The target, a DUF1820 family protein from Marinicella (possibly one domain of it): MKTKSLYRINYITNADVYELYAQSVSSQDMLGFITLSDLLFEVNTQVVIDPVEERLKTEFEGVKTLHIPLHNVLKIEEVEQKQSCKIKALKAHNNITTLSPQPGTKP

The starting binder, a nanobody: QVQLQESGGGLVQAGGSLRLSCAASGSTFGILNMGWYRQAPGKQRELVAVIDSGSIKYADSVKGRFTISRDNAKNTVYLQMDSLRPEDTAVYYCNALQKTRGYTVYWGQGTQVTVSS

Folding the sequences together gives this model.
């Protein structure tokens, strides 16, 4: 009964990539979107404060569900352990540009 | 590993029709839905239509003119585009959402649709 899943989600928002953790992911609440709930943020780290995680916790304070358009989703991985949430620049991620296909050899 | 291949794009006069196809191949078990998105130059990619086992959704701008359908036996999704307008000009992308242990979004390489006035 303690096999609740943990997901790491990378998605595009504004010119950044957010890496968040959630315990619930659904594709059926809103077609064309991924829905996250039970977002996890580490808040009781008395020795080291992660300013990115603190910023994200504040940004998502009071959010029960987060709906992300599928075209902004880069990757959703089921993981064993939570790591710190992250904010990354789009350019540093290399393949964020809305999954544009490679130009073919077509005329 | 799922590969998506779009076809059916091209140049068409306003008021005309095109039919797009997208075939999924590879390890297709667990595909929940498939859909069509489009991206015009300088704009963000936007939803056109999505279909799962029991539901269909269209963008308001295409409702009544476009029809999405799916052939599960062929793992293929279609977009019938009627009454085309110049503002429908875009690269059209097929996508698929697969659930295995995690969720994976697959995109095709896109097919250009150009509607001339």
């Amino acid at each position: 009964m303690k096999t609740k899943s943990l997901y790491r989600i990378n998605y595009i928002t504004n010119a950044d990539v957010y890496e968040l953790y959630a315990q619930s992911v659904s594709s059926q609440d809103m077609l064309g979107f991924i829905t996250l709930s039970d977002l996890l943020f580490e808040v009781n780290t008395q020795v080291v404060i992660d300013p990115v995680e603190e910023r994200l916790k504040t940004e998502f304070e009071g959010v029960k569900t987060l709906h992300i358009p599928l075209h902004n989703v880069l990757k959703i991985e089921e993981v064993e352990q939570k790591q710190s949430c992250k904010i990354k620049a789009l350019k540093a991620h290399n393949n964020i540009t809305t999954l544009s296909p490679q130009p073919g050899t077509k005329p | 590993q799922v590969q998506l291949q779009e076809s059916g794009g091209g140049l068409v006069q306003a008021g005309g029709s095109l039919r797009l196809s997208c075939a999924a191949s590879g390890s297709t078990f667990g595909i929940l839905n498939m859909g069509w998105y489009r991206q015009a130059p300088g704009k963000q990619r936007e939803l056109v239509a999505v279909i799962d086992s029991g539901s269909i959704k269209y963008a308001d701008s295409v409702k009544g003119r476009f029809t999405i359908s799916r052939d599960n036996a062929k793992n293929t999704v279609y977009l019938q585009m009627d009454s085309l307008r110049p503002e429908d000009t875009a690269v059209y992308y097929c996508n698929a959402l697969q659930k295995t242990r995690g969720y994976t979004v697959y995109w095709g390489q896109g097919t250009q649709v150009t509607v001339s006035s």

Residues are numbered sequentially along each chain, not by an antibody scheme. All structures and changes in binding described here are computed; none has been measured.

The site combines strands, loops and a little helix. In the starting model, the binder's CDR3 loop sets Y103 against target strand residues Y7, V25 and I76, with a hydrogen bond to the V25 backbone. From the same loop, L97 meets target S27 and I34, and V105 meets target V73. In CDR2, V50, D52 and K57 gather around the target's loop residue L31, and K57 also hydrogen bonds to its backbone. Framework W107 lies against target H71 and L99. Each round mutates the best design so far, called the incumbent, and is compared with it.

Round 1 makes V105I in CDR3, and predicted binding is about the same. Valine rests on target V73, while the longer isoleucine also reaches target L70. The added hydrophobic contact brings no clear benefit, so valine stays.

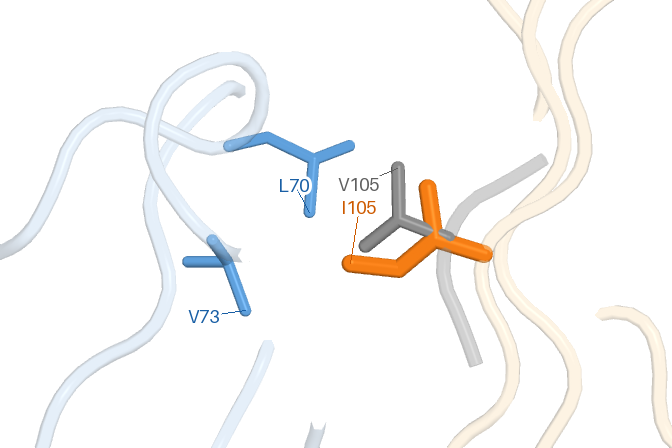
V105I beside target L70 and V73, with the old side chain in gray, the new one in orange and target residues in blue. Only one of the repeated predictions is pictured each time, with dashes for its possible hydrogen bonds; some don't hold up in repeat predictions, and the text doesn't count them.

Round 2, Y103M in CDR3, is predicted to bind much more weakly and is dropped. Tyrosine lies against target Y7, V25 and I76, whereas the methionine variant cannot be placed reliably on the target. A flexible chain is probably a poor substitute for a broad, rigid ring on this patch.

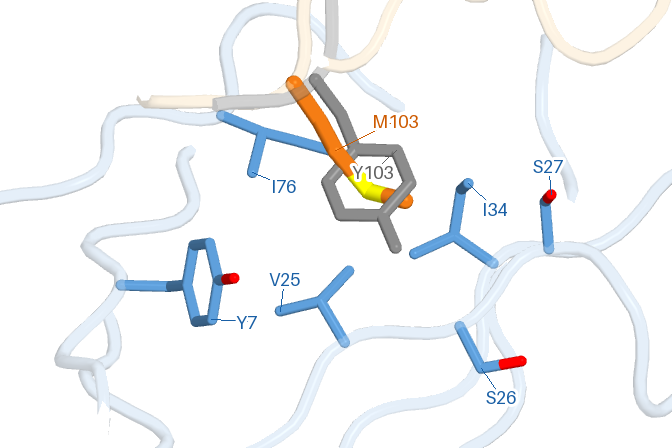
Y103M with target Y7, V25, S26, S27, I34 and I76.

Round 3 changes three neighbors in CDR3, R101Y/G102R/Y103N, and is far inferior by the score. Binder R101 only grazes target Y7 and E78, and G102 grazes target I76 and E78, while Y103 is well packed. The variant has no dependable binding mode. Losing the ring at 103 could be enough to explain this, but the three effects cannot be separated.

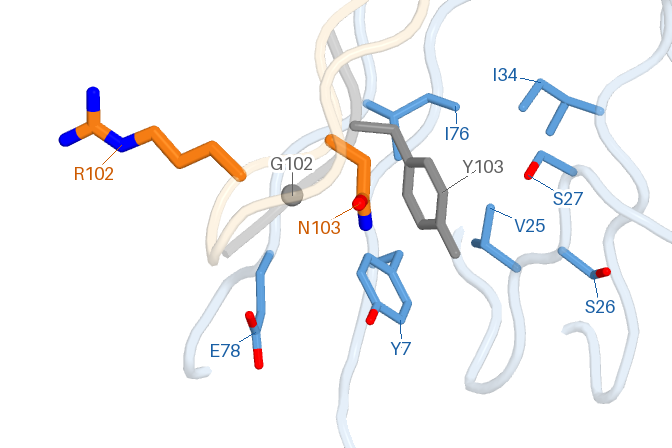
Y103N and G102R laid onto the earlier design's pose, near target Y7, V25, I76 and E78.

In round 4, the CDR1 mutation L32F gives a design predicted to bind much more weakly. Leucine makes only glancing contact with target S27, yet with phenylalanine the modelled complex becomes uncertain. So slight a contact does not explain the loss; perhaps the ring disturbs the binder's own loop packing.

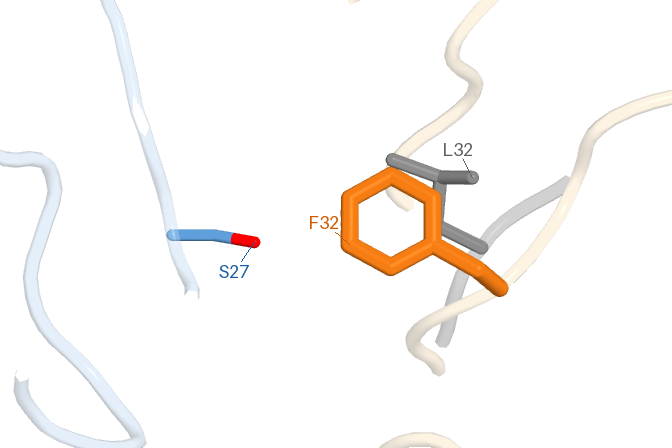
L32F next to target S27.

Round 5 combines V50T/I56S/G102I, and the score puts it far below the incumbent. In CDR2, V50 sits against target L31 and I56 brushes it; in CDR3, G102 skims target I76 and E78. The new contacts cannot be read with confidence. Polar side chains may suit the target's leucine poorly, or isoleucine may strain CDR3, but neither possibility is isolated.

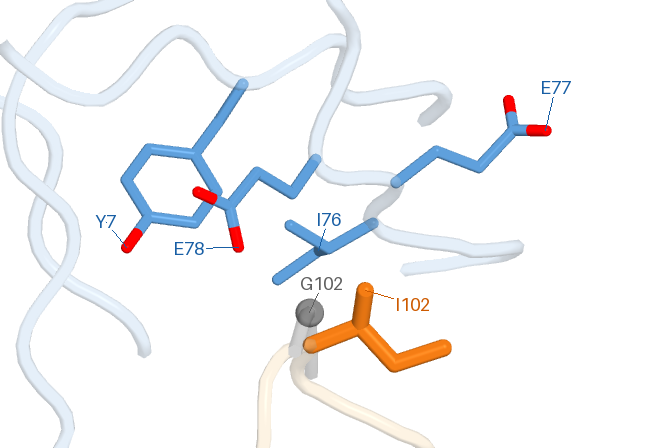
G102I with target Y7, I76, E77 and E78.

Round 6 tests G102H alone, which is predicted to bind more weakly. Glycine hardly engages target I76 and E78, and the histidine variant finds no well-defined position. Glycine fits tight spaces and permits unusual backbone angles, so its value here may lie in having no side chain.

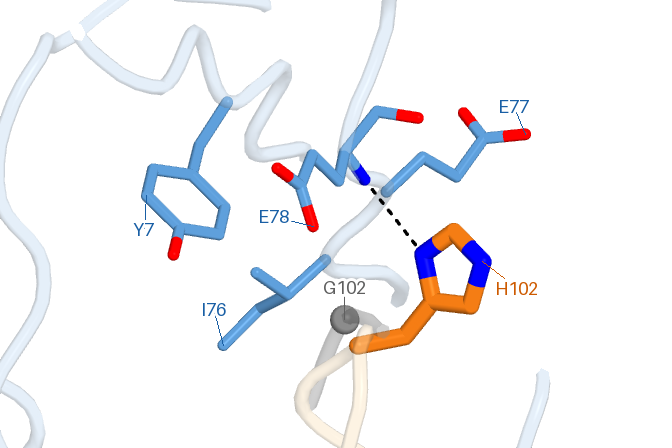
G102H near target Y7, I76, E77 and E78.

Round 7, N33Y/V50I/R101E, changes all three CDRs and is far inferior by the score. Beforehand, binder N33 lightly touches target S27 and L70, V50 rests on target L31, and R101 grazes target Y7 and E78. Afterwards there is no trustworthy arrangement to inspect. Tyrosine might crowd the interface and glutamate might repel target E78, though no single mutation can be blamed. The starting design remains the incumbent.

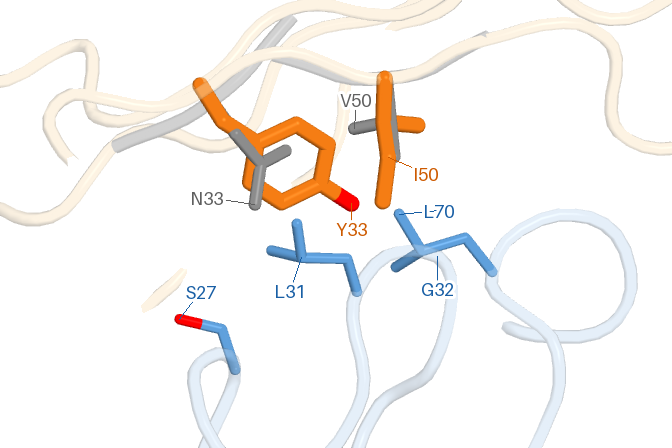
N33Y and V50I laid onto the earlier design's pose, with target S27, L31, G32 and L70.

Round 8 makes V105P in CDR3, which is predicted to bind more tightly and becomes the incumbent. Proline sits on target V73 just as valine does, so the contacts do not account for the gain. Because its ring restricts the backbone, a reasonable inference is that proline helps hold CDR3 in a shape that suits the site.

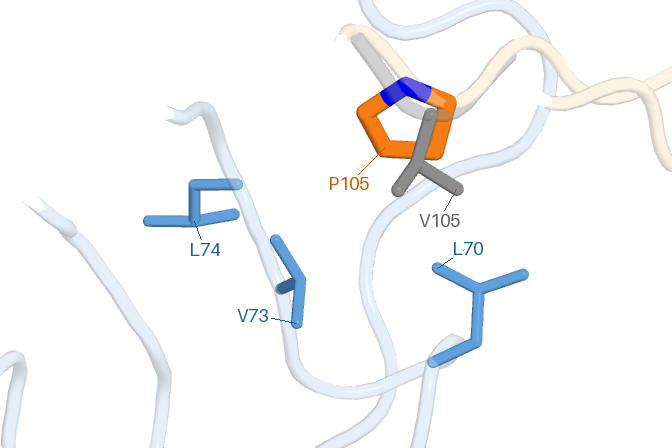
V105P beside target L70, V73 and L74.

In round 9, Y103W proves inferior by the score. In the new incumbent, Y103 contacts target Y7, V25 and I76, and its backbone hydrogen bonds to that of I76. Tryptophan keeps all of this and adds target S27. No lost contact explains the result, though the larger ring may fit less comfortably in these surroundings.

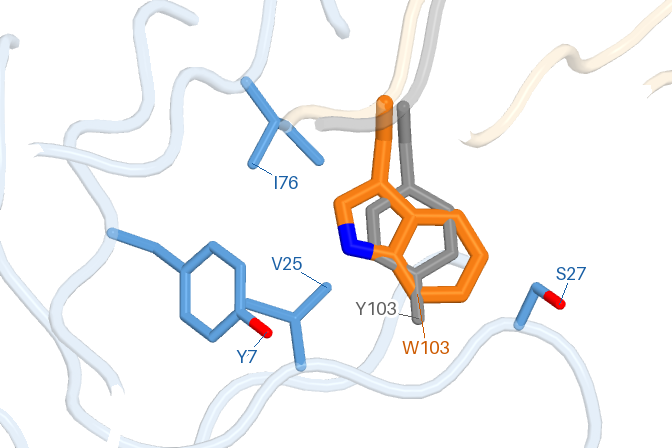
Y103W with target Y7, V25, S27 and I76.

Round 10 tries Y103V, and the variant is predicted to bind much more weakly. Tyrosine's packing across the target strands gives way to a complex that cannot be modelled reliably. Both valine and methionine fare badly here, suggesting that hydrophobicity is insufficient without the reach and flat face of an aromatic ring.

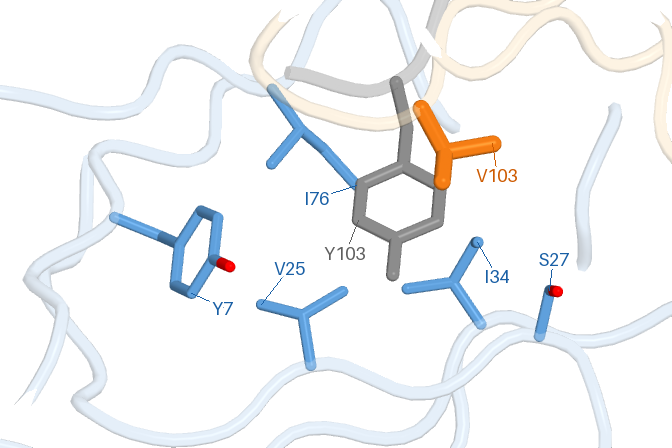
Y103V laid onto the earlier design's pose, among target Y7, V25, S27, I34 and I76.

Round 11, S55V/I56V/Y103W, is inferior to the incumbent by the score. In CDR2, V55 settles against target L31, which serine only brushes, while position 56 remains peripheral. Binder W103 keeps target V25 and I76 and the backbone bond, but trades target Y7 for S26 and S27. Framework R45 also loses its contact with target H71. The decline resembles that of Y103W alone, so it says little about the valines.

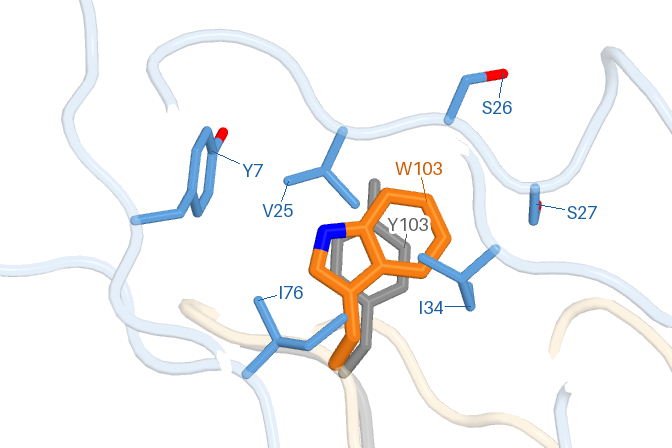
Y103W near target Y7, V25, S26, S27, I34 and I76.

With K99R in CDR3, round 12 is predicted to bind more weakly. Lysine has no lasting contact with the target, whereas arginine forms a hydrogen bond to target Y7. The contacts thus leave the loss unexplained. In general, a new hydrogen bond need not repay the cost of shedding water and immobilizing a long side chain.

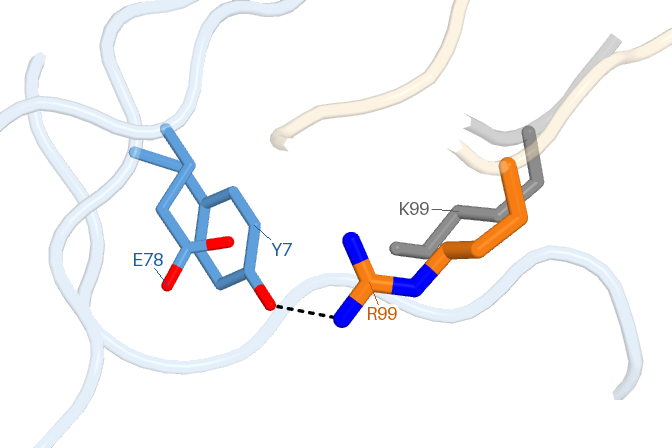
K99R with target Y7 and E78.

Round 13 joins I56V/K99R/Y103W and comes out far inferior by the score. Of the original residues, only Y103 is firmly engaged, on target Y7, V25 and I76, and the variant has no convincing placement. K99R and Y103W are each unfavorable alone on this incumbent, so their costs may be accumulating.

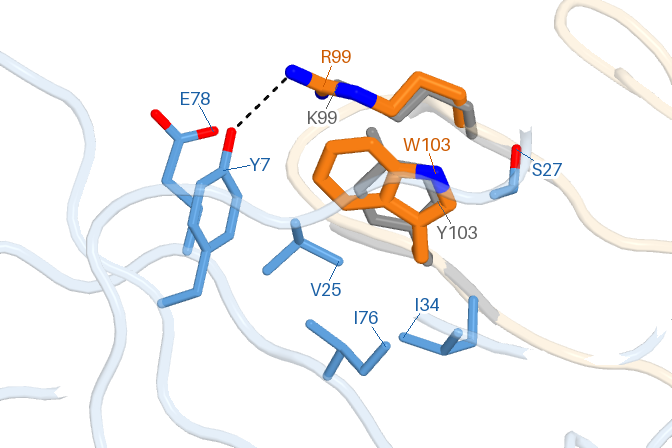
Y103W and K99R near target Y7, V25, I76 and E78.

Round 14 isolates I56V in CDR2 and leaves predicted binding essentially unchanged. Either side chain merely skims target L31, although the binder shifts in the model. This tolerance points toward the CDR3 mutations as the likelier trouble in round 13. The incumbent still carries V105P alone.

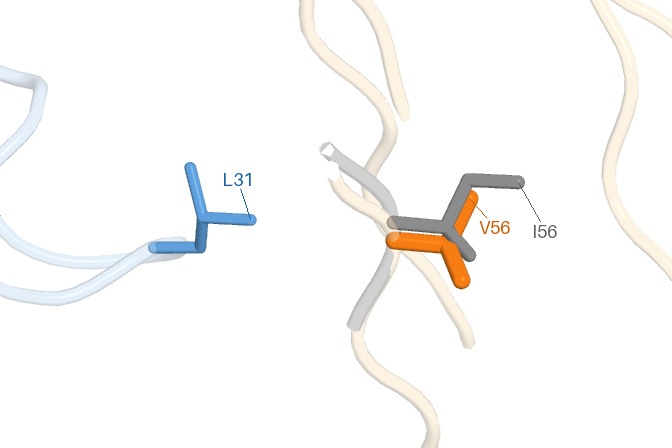
I56V beside target L31.

Round 15 brings D52N/Y103F/P105A, a combination predicted to bind more weakly. Binder D52 only grazes target Q28 and L31 in the incumbent, while N52 hydrogen bonds to Q28. The binder shifts, and its N33 gains hydrogen bonds to target Q28 and the S27 backbone. Meanwhile, F103 retains target V25 and I76 but loses Y7, and A105 gives up target V73 for a faint touch on L70. The new polar contacts may fail to offset the lost packing and proline rigidity.

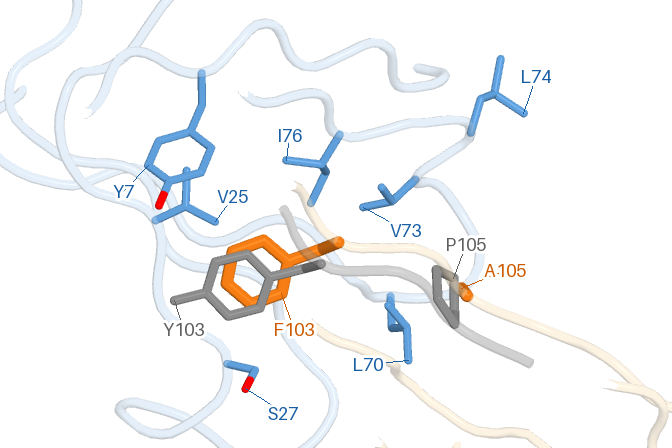
Y103F and P105A with target Y7, V25, L70, V73 and I76.

In round 16, the CDR3 mutation T104E is inferior by the score. Threonine has no persistent target contact, and glutamate only just reaches target K75, forming no steady salt bridge despite the opposite charge. Threonine favors an extended backbone, so it may better support binder positions 103 and 105 on either side.

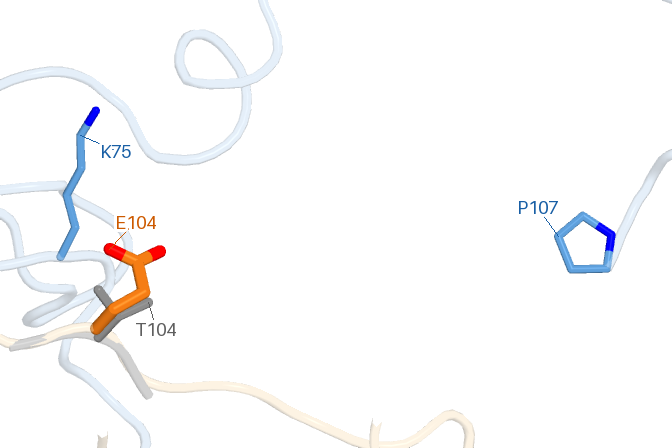
T104E near target K75 and P107.

Round 17 makes Y106M, also in CDR3, and the design is predicted to bind more weakly. Neither residue consistently touches the target, so the interface offers no explanation. The tyrosine might instead help support the binder's own loop.

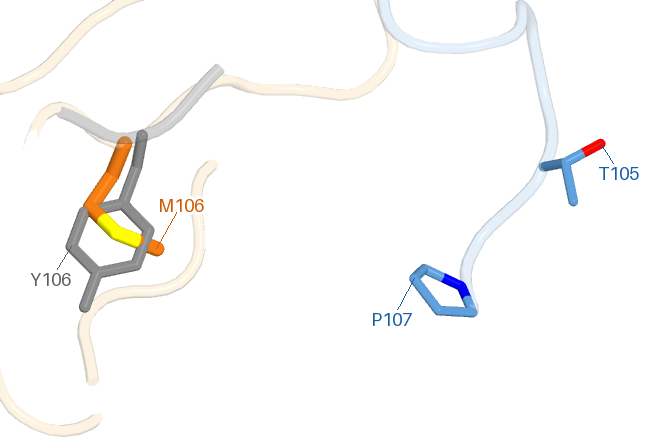
Y106M with target T105 and P107.

Round 18, N33S/V50I/Y103W, is superior by the score, and all three mutations join V105P in the incumbent. In CDR1, serine gives up asparagine's light touch on target S27. In CDR2, isoleucine maintains the packing on target L31. Binder W103 keeps target Y7, V25 and I76 and the backbone bond, and now reaches hydrophobic I34. Elsewhere, binder L97 gains target L70 and binder W107 gains target P101, while binder R45 loses target H71.

Since Y103W alone is unfavorable on the same background, one or both of its companions must matter. A smaller residue at 33 or a larger one at 50 may let the ring seat differently, but the credit cannot be divided.

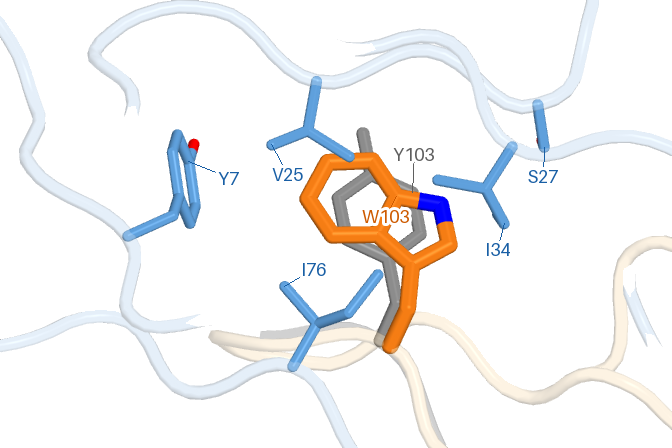
Y103W among target Y7, V25, S27, I34 and I76.

Round 19 adds S55V in CDR2, which is predicted to bind more tightly and is kept. Both serine and valine only brush target L31; the binder shifts, and its W107 loses target P101. These contacts do not explain the gain. Valine may alter the shape of CDR2 or give L31 less polar surroundings, with any benefit in round 11 perhaps masked by the accompanying mutations.

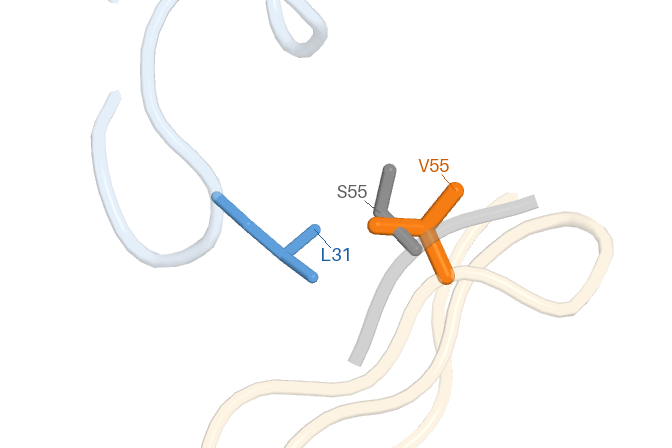
S55V next to target L31.

The best design overall carries N33S/V50I/S55V/Y103W/V105P, has a confidently modelled interface, and is predicted to bind much more tightly than the starting nanobody.

Its sequence: QVQLQESGGGLVQAGGSLRLSCAASGSTFGILSMGWYRQAPGKQRELVAIIDSGVIKYADSVKGRFTISRDNAKNTVYLQMDSLRPEDTAVYYCNALQKTRGWTPYWGQGTQVTVSS

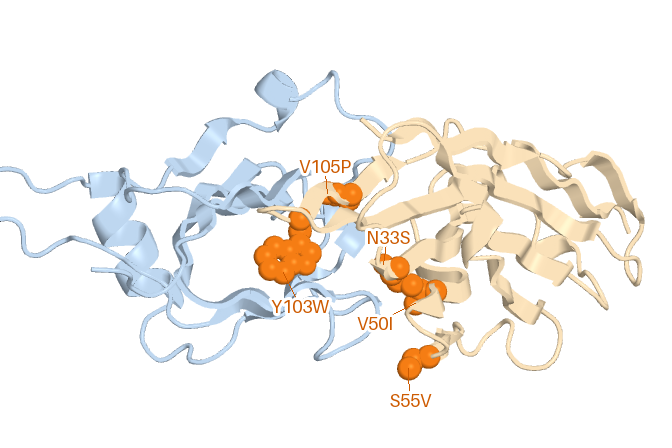
The whole final complex, with the target in pale blue, the binder in pale orange and the side chains changed by N33S/V50I/S55V/Y103W/V105P as orange spheres.

Against this target, the predictions favor an aromatic ring at binder position 103, lying on target Y7, V25 and I76, with a backbone hydrogen bond to I76. Tyrosine serves well, and tryptophan appears in an improved design only alongside S33 and I50. Proline is preferred at 105, over target V73 and L74. Around target L31, the favored arrangement is aliphatic I50, a nearby V55, and K57 contributing both packing and a hydrogen bond to the target backbone.

The remaining modelled contacts come from residues never mutated on their own. Binder L97 rests on target L70, aromatic framework residues Y37 and W107 meet target H71, and W107 also touches target T98. Positively charged binder R101 forms salt bridges with target E78 and E80.

The predictions disfavor the nonaromatic residues tried at binder position 103, bulk in place of G102, and the mutations L32F, K99R, T104E and Y106M. Apart from 103, these positions start with little or no target contact, so a residue's distance from the target is no assurance that it can be changed freely. What the predictions favor is well-fitted aromatic and aliphatic packing, probably supported by loop shape, over simply adding contacts or hydrogen bonds.